# Fitting a minibinder to a DUF6876 protein

How can a small helical protein grip a surface where bulky aromatic rings lie among charged groups, small polar side chains and open loop backbone? It has to cover the greasy parts without leaving polar groups cut off from both water and a partner. That is the problem posed by this site on a DUF6876 domain-containing protein from Cyanophyceae.

Target sequence: MKIYIEVKVVESVEKINAKFKQLIGSDVIYQHWLGMRYTSGIKYLAEAAECFWLLDAIASHQNPYLLSNPQLQEFQIWRLVVQDKSGILICELDTNQEVMRQEIPYTNFPLPHIKLYLVQKVLLLPNEY

Starting binder, 81 residues: MSEIDKIVEEFKKFMEDFKKNEKSLNAEQLKKYLEKYKELKEFPEEFIVDDPEKLEYYGKFIMEATEFEHKIQKDLYEAEQ

Predicted complex (target, then binder):
Amino acid sequence: MKIYIEVKVVESVEKINAKFKQLIGSDVIYQHWLGMRYTSGIKYLAEAAECFWLLDAIASHQNPYLLSNPQLQEFQIWRLVVQDKSGILICELDTNQEVMRQEIPYTNFPLPHIKLYLVQKVLLLPNEY
Amino acid sequence: MSEIDKIVEEFKKFMEDFKKNEKSLNAEQLKKYLEKYKELKEFPEEFIVDDPEKLEYYGKFIMEATEFEHKIQKDLYEAEQ
């Protein structure tokens, strides 16, 4: 059954697609070797910011411990917060409802903060949610 | 031995070599370690892990490898200060 992602994302994607489809082009889905999927927008981010390690980190957390919560099987918020070359990777159930964090002792990630969504095991940019 | 297991084995040898030499490395040597890390971290896109025990094993390996990359980058940053 493949309707589930389309129902939740279609409304947001339709608005975004009207304005960004010629710029971003998100009709290709890639798969991380640990099973997580991601959009071409996420692939672009990983290449441009040299942050495939971030995809690796998020994919590595998709385990029975985290996924014992059924809500996290369908929706997760991932935030990376960077200050002074160190970071904290945070998974949230909903805004400000932290469920785990991983300290990143050093990162050269170019932004002080990024938020990503994992929706039905597909990692998305905020403008793709 | 699968292709992914060969990559993991080579990566583990690389990590042990870094740990052995870490205290003696200068910035130029650290850059070479980082370049080697990037070469070893090229997994085939068509390979998908679907066995729960293998997912847990490889997931722990990737968490360790990611922490290792950050350690090399931190050492390099400090060496260039």
């Amino acid at each position: 059954m493949k309707i589930y992602i389309e129902v939740k994302v279609v409304e947001s994607v339709e608005k975004i697609n009207a304005k960004f489809k010629q710029l971003i082009g998100s009709d290709v889905i890639y798969q991380h070797w640990l099973g997580m999927r991601y959009t071409s927008g996420i692939k672009y981010l990983a290449e441009a910011a040299e942050c495939f390690w971030l995809l690796d980190a998020i994919a590595s957390h998709q385990n029975p411990y985290l996924l014992s919560n059924p809500q996290l099987q369908e929706f997760q918020i991932w935030r990376l917060v960077v200050q002074d070359k160190s970071g904290i990777l945070i998974c949230e159930l909903d805004t400000n409802q932290e469920v785990m964090r991983q300290e990143i002792p050093y990162t050269n990630f170019p932004l002080p903060h990024i938020k990503l969504y994992l929706v039905q095991k597909v990692l998305l940019l905020p403008n793709e949610y | 031995m699968s292709e992914i297991d060969k990559i993991v084995e080579e990566f583990k040898k690389f990590m042990e070599d870094f740990k052995k030499n870490e205290k003696s490395l200068n910035a130029e040597q650290l850059k070479k370690y980082l370049e080697k890390y990037k070469e070893l971290k090229e997994f085939p896109e068509e390979f998908i892990v679907d066995d729960p025990e293998k997912l847990e094993y490889y997931g722990k390996f990737i968490m360790e490898a990611t922490e290792f990359e950050h350690k090399i980058q931190k050492d390099l940053y400090e060496a260039e200060q």

All structures here are predicted, and every verdict on binding is computed from them, not measured. Each mutant makes one swap in the template, meaning the best design so far.

## 1. Position 69

What does aspartate do in place of Glu69, a helix 3 residue that grazes the target's Trp53?

Prediction: The mutant ranks about level, and the template stays. The shorter acid also just brushes Trp53, so neither seems to gain much from the ring.

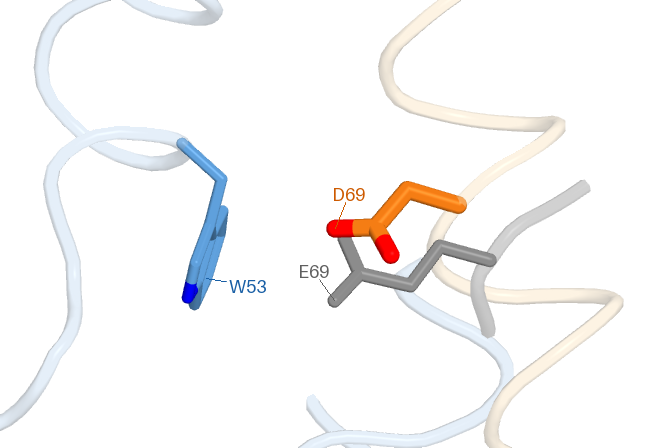
Aspartate (orange) in place of Glu69 (gray), with the target's Trp53 (blue). In every panel, a dashed line is a polar contact in that particular model; the description keeps to bonds found in a majority of the models.

## 2. Position 73

Gln73, on helix 3, rests against the target's Tyr106. What happens with methionine in its place?

Prediction: Expected affinity hardly moves, and the swap is set aside. Methionine keeps the contact, while the binder's His70 and Lys74 meet the target's Pro105 to no evident benefit.

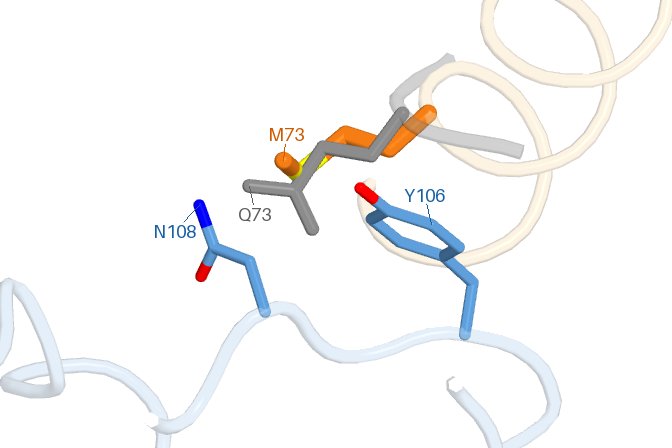
Methionine in place of Gln73, with the target's Tyr106 and Asn108.

## 3. Position 73

How about glutamate in place of Gln73, against that same target tyrosine?

Prediction: The ranking holds, and glutamine remains. Glutamate also lies against Tyr106, suggesting that this contact tolerates a charge on a side chain of similar shape.

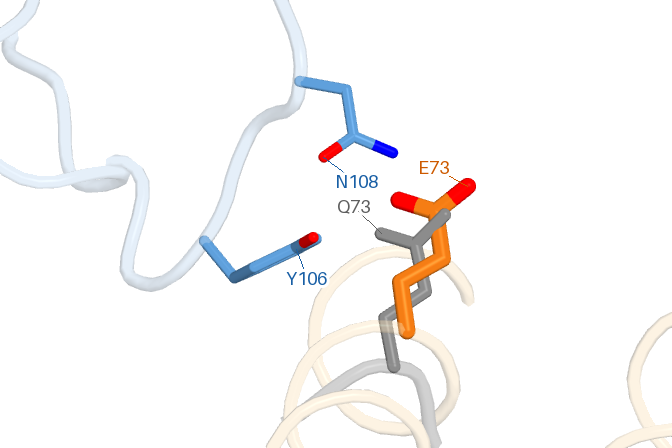
Glutamate in place of Gln73, with the target's Tyr106 and Asn108.

## 4. Position 48

Ile48, in a binder loop, leans on the target's Gln31. What does glutamate do in its place?

Prediction: Binding is predicted to be much the same, so the template stands. Glutamate only skims the target's Gln31 and Trp33, which implies that the isoleucine contact contributes little.

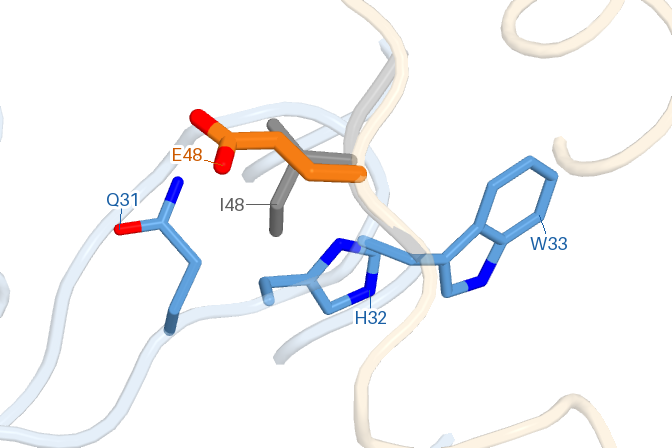
Glutamate in place of Ile48, with the target's Gln31, His32 and Trp33.

## 5. Position 4

What follows from proline in place of Ile4, which lightly touches the target's Trp33 from helix 1?

Prediction: The two designs rank alike, and isoleucine stays. Proline has no lasting contact with the target. It often disrupts helices, but may be tolerated this near the start of one.

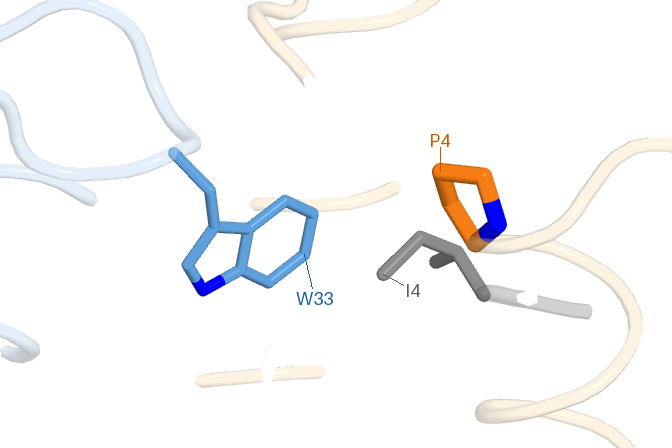
Proline in place of Ile4, with the target's Trp33.

## 6. Position 59

Gly59, on helix 3, scarcely reaches the target's Leu34 and Ser60. What does glutamine do in its place?

Prediction: Predicted affinity rises, and this mutant becomes the template. The binder shifts, with glutamine lying against both residues and hydrogen bonding to the backbone of the target's Ala59 and Gln62. Filling space, making those bonds or steadying the helix by removing glycine could each contribute.

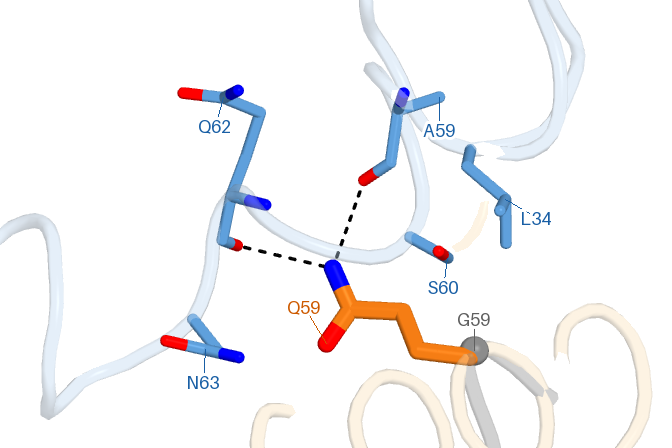
Glutamine in place of Gly59, with the target's Leu34, Ala59, Ser60 and Gln62.

## 7. Position 35

What about tyrosine in place of Glu35, a helix 2 residue with no stable target contact?

Prediction: The rank is essentially unchanged, and the swap is dropped. The ring finds no steady partner either, which probably explains the indifference.

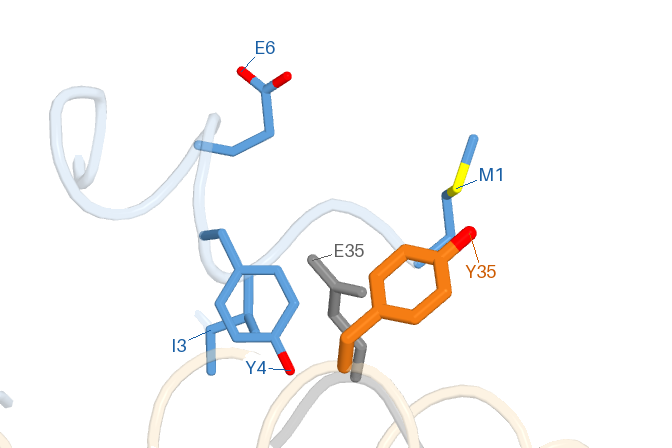
Tyrosine in place of Glu35, with the target's Met1, Ile3, Tyr4 and Glu6.

## 8. Position 69

How does tyrosine fare in place of Glu69, which only brushes the target's Trp53?

Prediction: This mutant is expected to be a stronger binder and takes over as template. The pose adjusts, and tyrosine settles against Trp53. An aromatic ring plausibly covers the tryptophan better than glutamate or aspartate can.

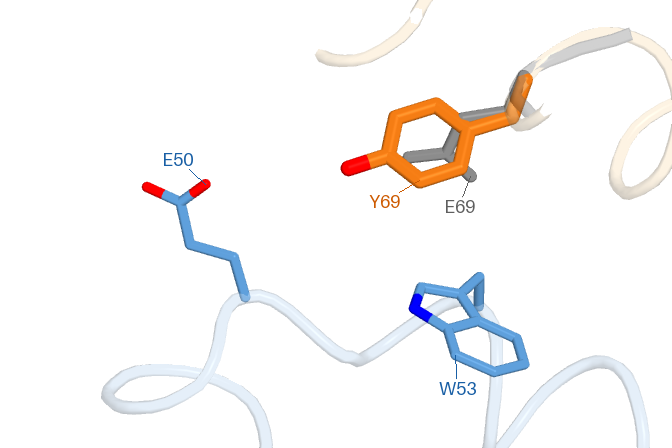
Tyrosine in place of Glu69, with the target's Glu50 and Trp53.

## 9. Position 48

What does threonine do in place of Ile48, the loop residue resting on the target's Gln31?

Prediction: Computed affinity stays about level, and isoleucine is retained. Like glutamate, threonine makes only glancing contact with the target's Gln31 and Trp33, again suggesting an undemanding position.

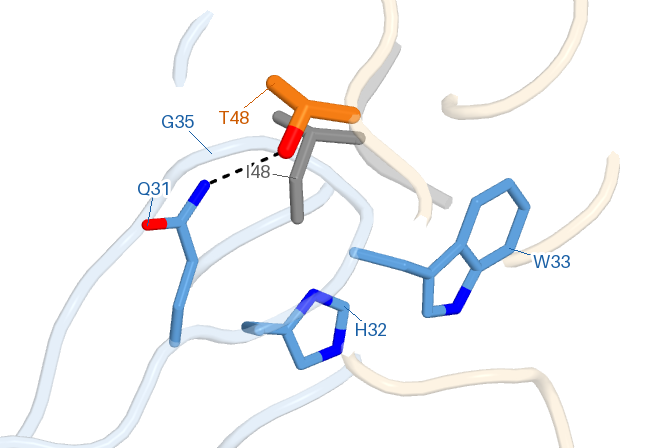
Threonine in place of Ile48, with the target's Gln31, His32, Trp33 and Gly35.

## 10. Position 73

What happens with alanine in place of Gln73, where helix 3 meets the target's Tyr106?

Prediction: The mutant ranks worse, so glutamine stays. Alanine still touches Tyr106, and the binder's Tyr77 gains contact with the target's Lys85, so the contacts alone do not explain the decline. Since methionine and glutamate are tolerated on an earlier template, side-chain length may be what matters.

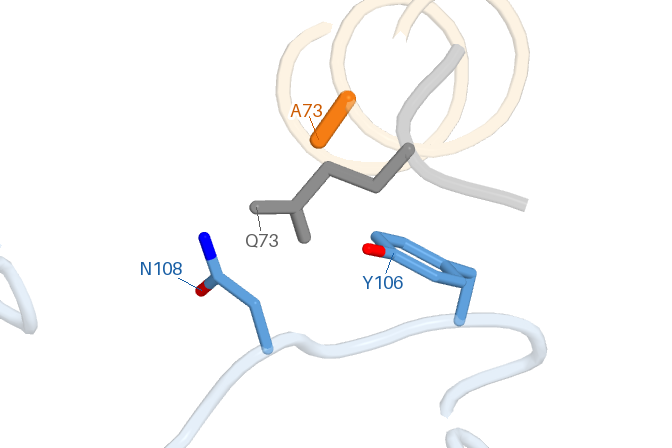
Alanine in place of Gln73, with the target's Tyr106 and Asn108.

## 11. Position 74

Lys74, next along helix 3, also lies against the target's Tyr106. What does serine do in its place?

Prediction: No real change in binding is expected, and the template stands. Serine maintains the contact, so lysine's length and charge appear dispensable.

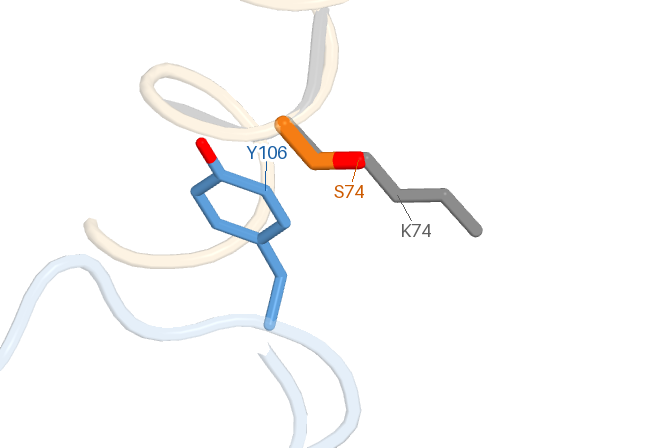
Serine in place of Lys74, with the target's Tyr106 and the old binder laid onto the new pose.

## 12. Position 47

How about glutamine in place of Phe47, a loop residue that in this template just grazes the target's Trp33?

Prediction: It ranks alongside the template and is not kept. Glutamine grazes Trp33 too, while the binder's Ile62 loses contact with the target's Leu34. The phenylalanine ring is probably too peripheral to matter much.

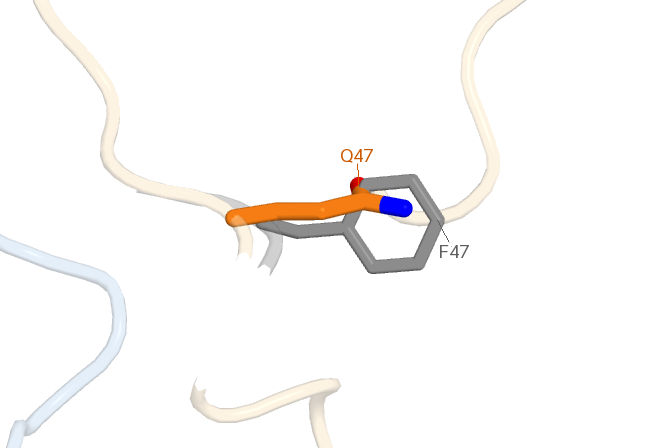
Glutamine in place of Phe47, with no target residue near enough to be drawn.

## 13. Position 55

Leu55, on helix 3, sits against the target's Leu34. What follows from glycine in its place?

Prediction: Predicted affinity falls sharply, and leucine stays. Glycine has no steady target contact, and the binder's Gln59 loses its hydrogen bond to the backbone of the target's Ala59. New contacts from Gln59 to the target's Asn63 and from the binder's Tyr77 to the target's Lys85 do not compensate. The likely cost is the lost hydrophobic pairing of leucines, perhaps compounded by a looser helix.

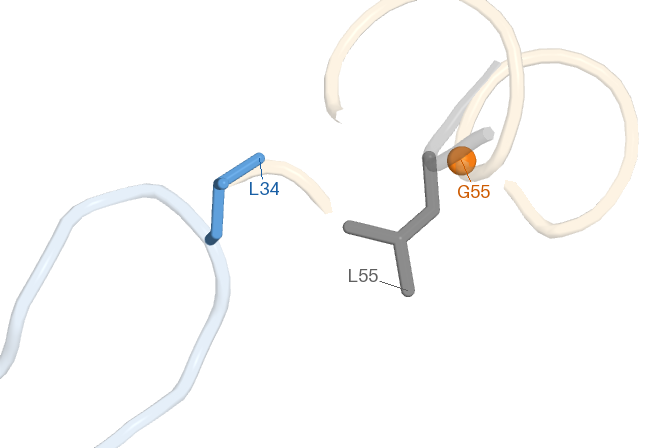
Glycine in place of Leu55, with the target's Leu34.

## 14. Position 44

Pro44, on helix 2, makes no consistent contact with the target. What follows from leucine in its place?

Prediction: The swap is predicted to improve binding greatly, giving a new template. The binder repositions, and both Leu44 and its neighbour Glu45 meet the target's Trp33, though Glu45 also nears the like-charged target Asp56. The binder's Tyr77 gains the target's Lys85, while its Phe43 leaves Trp33 and its Gln59 and Ile62 leave the target's Leu34. Covering tryptophan with leucine probably helps, and removing proline may also let the backbone fit better.

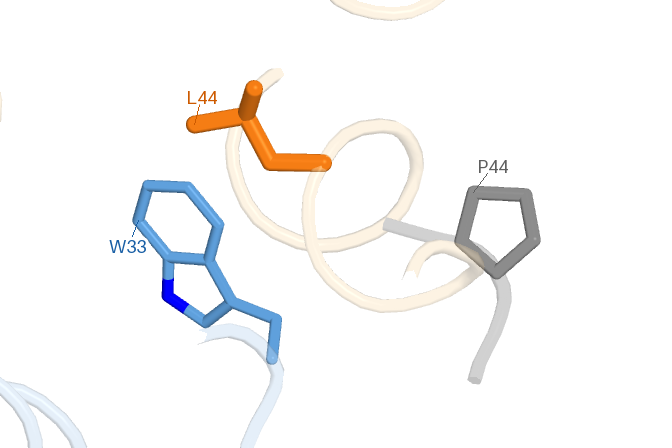
Leucine in place of Pro44, with the target's Trp33 and the old binder laid onto the new pose.

## 15. Position 45

What does aspartate do in place of Glu45, the helix 2 residue now against the target's Trp33 and near its Asp56?

Prediction: The ranking barely changes, and glutamate remains. Aspartate gives up the Trp33 contact yet stays near Asp56, leaving the like charges together. Elsewhere, the binder's Gln59 regains the target's Leu34, while its Ile4 and Tyr77 part from the target's Trp33 and Lys85, respectively. These changes may be minor or may offset each other.

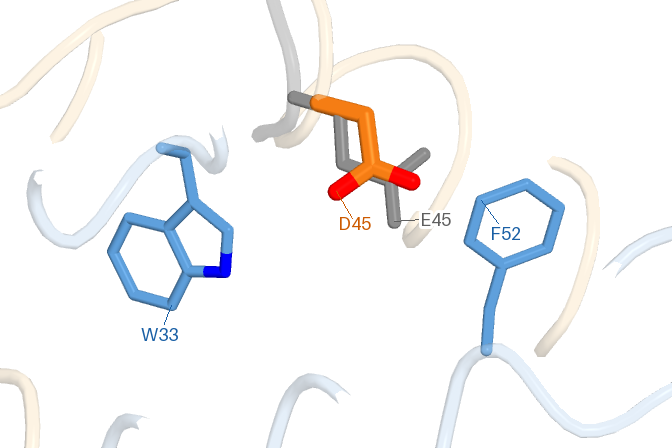
Aspartate in place of Glu45, with the target's Trp33 and Phe52.

## 16. Position 69

How does phenylalanine fare in place of Tyr69, which presses on the target's Trp53 from helix 3?

Prediction: Modelled affinity is about equal, and tyrosine is retained. Phenylalanine also rests on Trp53, suggesting that the ring matters more than the hydroxyl.

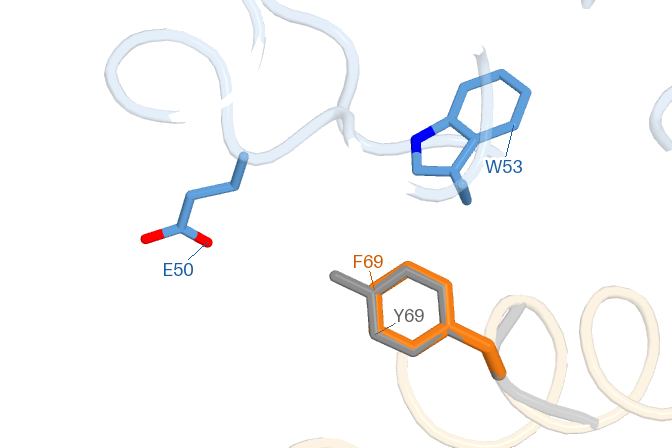
Phenylalanine in place of Tyr69, with the target's Glu50 and Trp53.

## 17. Position 59

The binder's Gln59 touches the target's Ser60 and hydrogen bonds to the target backbone at Ala59 and Gln62. What does alanine do in its place?

Prediction: The mutant ranks about the same, and glutamine stays. In a shifted pose, alanine keeps the Ser60 contact without the hydrogen bonds. Those bonds seem dispensable in this template, so glutamine's advantage over glycine may come from simple packing or helix stability.

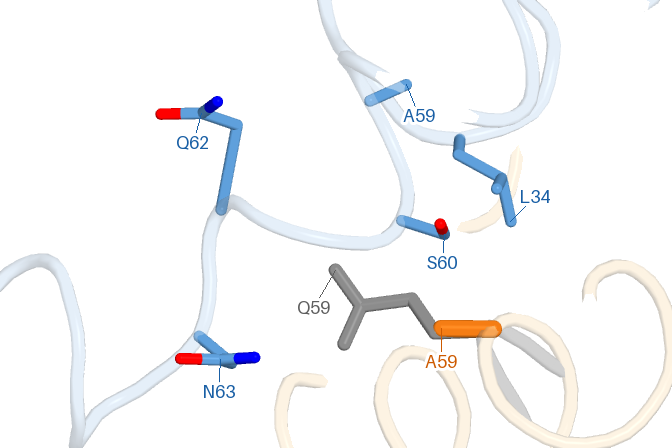
Alanine in place of the binder's Gln59, with the target's Leu34, Ala59, Ser60 and Gln62.

## 18. Position 39

What about leucine in place of Glu39, a helix 2 residue with no regular partner on the target?

Prediction: Expected binding is little altered, and the swap is left out. Leucine does not engage the target either, so its greasy surface presumably goes unused.

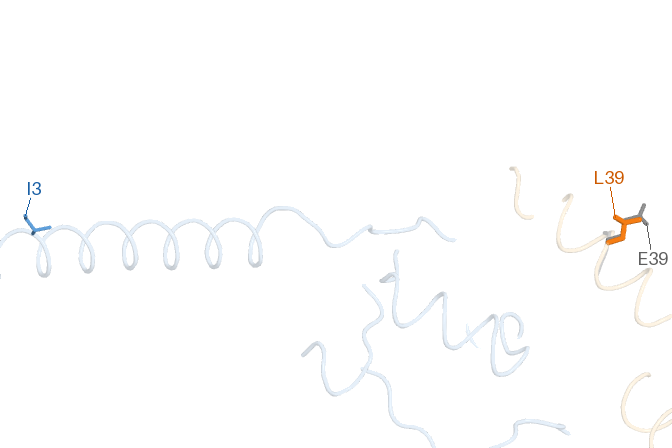
Leucine in place of Glu39, with the target's Ile3.

## What does this target want from a binder?

The best design overall is mutant 14, which ranks far better than the start and has a confidently predicted interface. It carries leucine in place of Pro44, glutamine in place of Gly59 and tyrosine in place of Glu69.

Final binder: MSEIDKIVEEFKKFMEDFKKNEKSLNAEQLKKYLEKYKELKEFLEEFIVDDPEKLEYYQKFIMEATEFYHKIQKDLYEAEQ

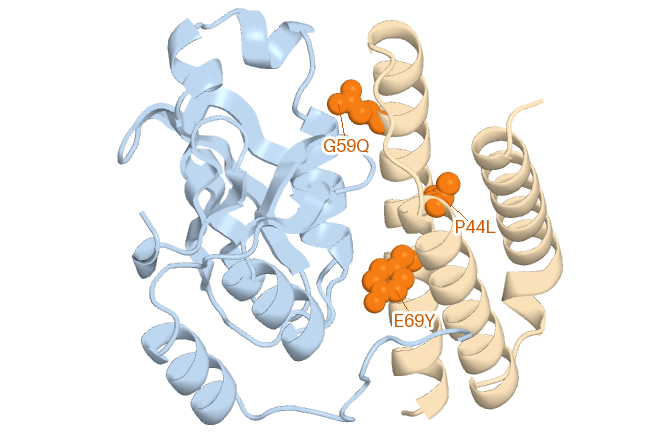
The final complex, with the target pale blue, the binder pale orange and the side chains that differ from the start as orange spheres.

The predictions favor hydrophobic cover for the target's nonpolar side chains: leucine at binder position 44 for Trp33, leucine at 55 for Leu34, and tyrosine or phenylalanine at 69 for Trp53. Position 59, by the target's Ser60, does well with glutamine or alanine. Position 73 appears to need a fairly long side chain, polar or not, against the target's Tyr106.

Other modelled contacts appear in both the starting and final designs but go untested by any swap. The binder's Lys41 forms a salt bridge with the target's Asp56, its Val49 pairs backbone to backbone with the target's Trp33, and its His70 hydrogen bonds to the backbone of the target's Tyr106.

The swaps tried at binder positions 4, 35, 39, 45, 47, 48 and 74 make little predicted difference. What the predictions argue against is glycine at 55 or 59, proline at 44, an acid at 69 and alanine at 73.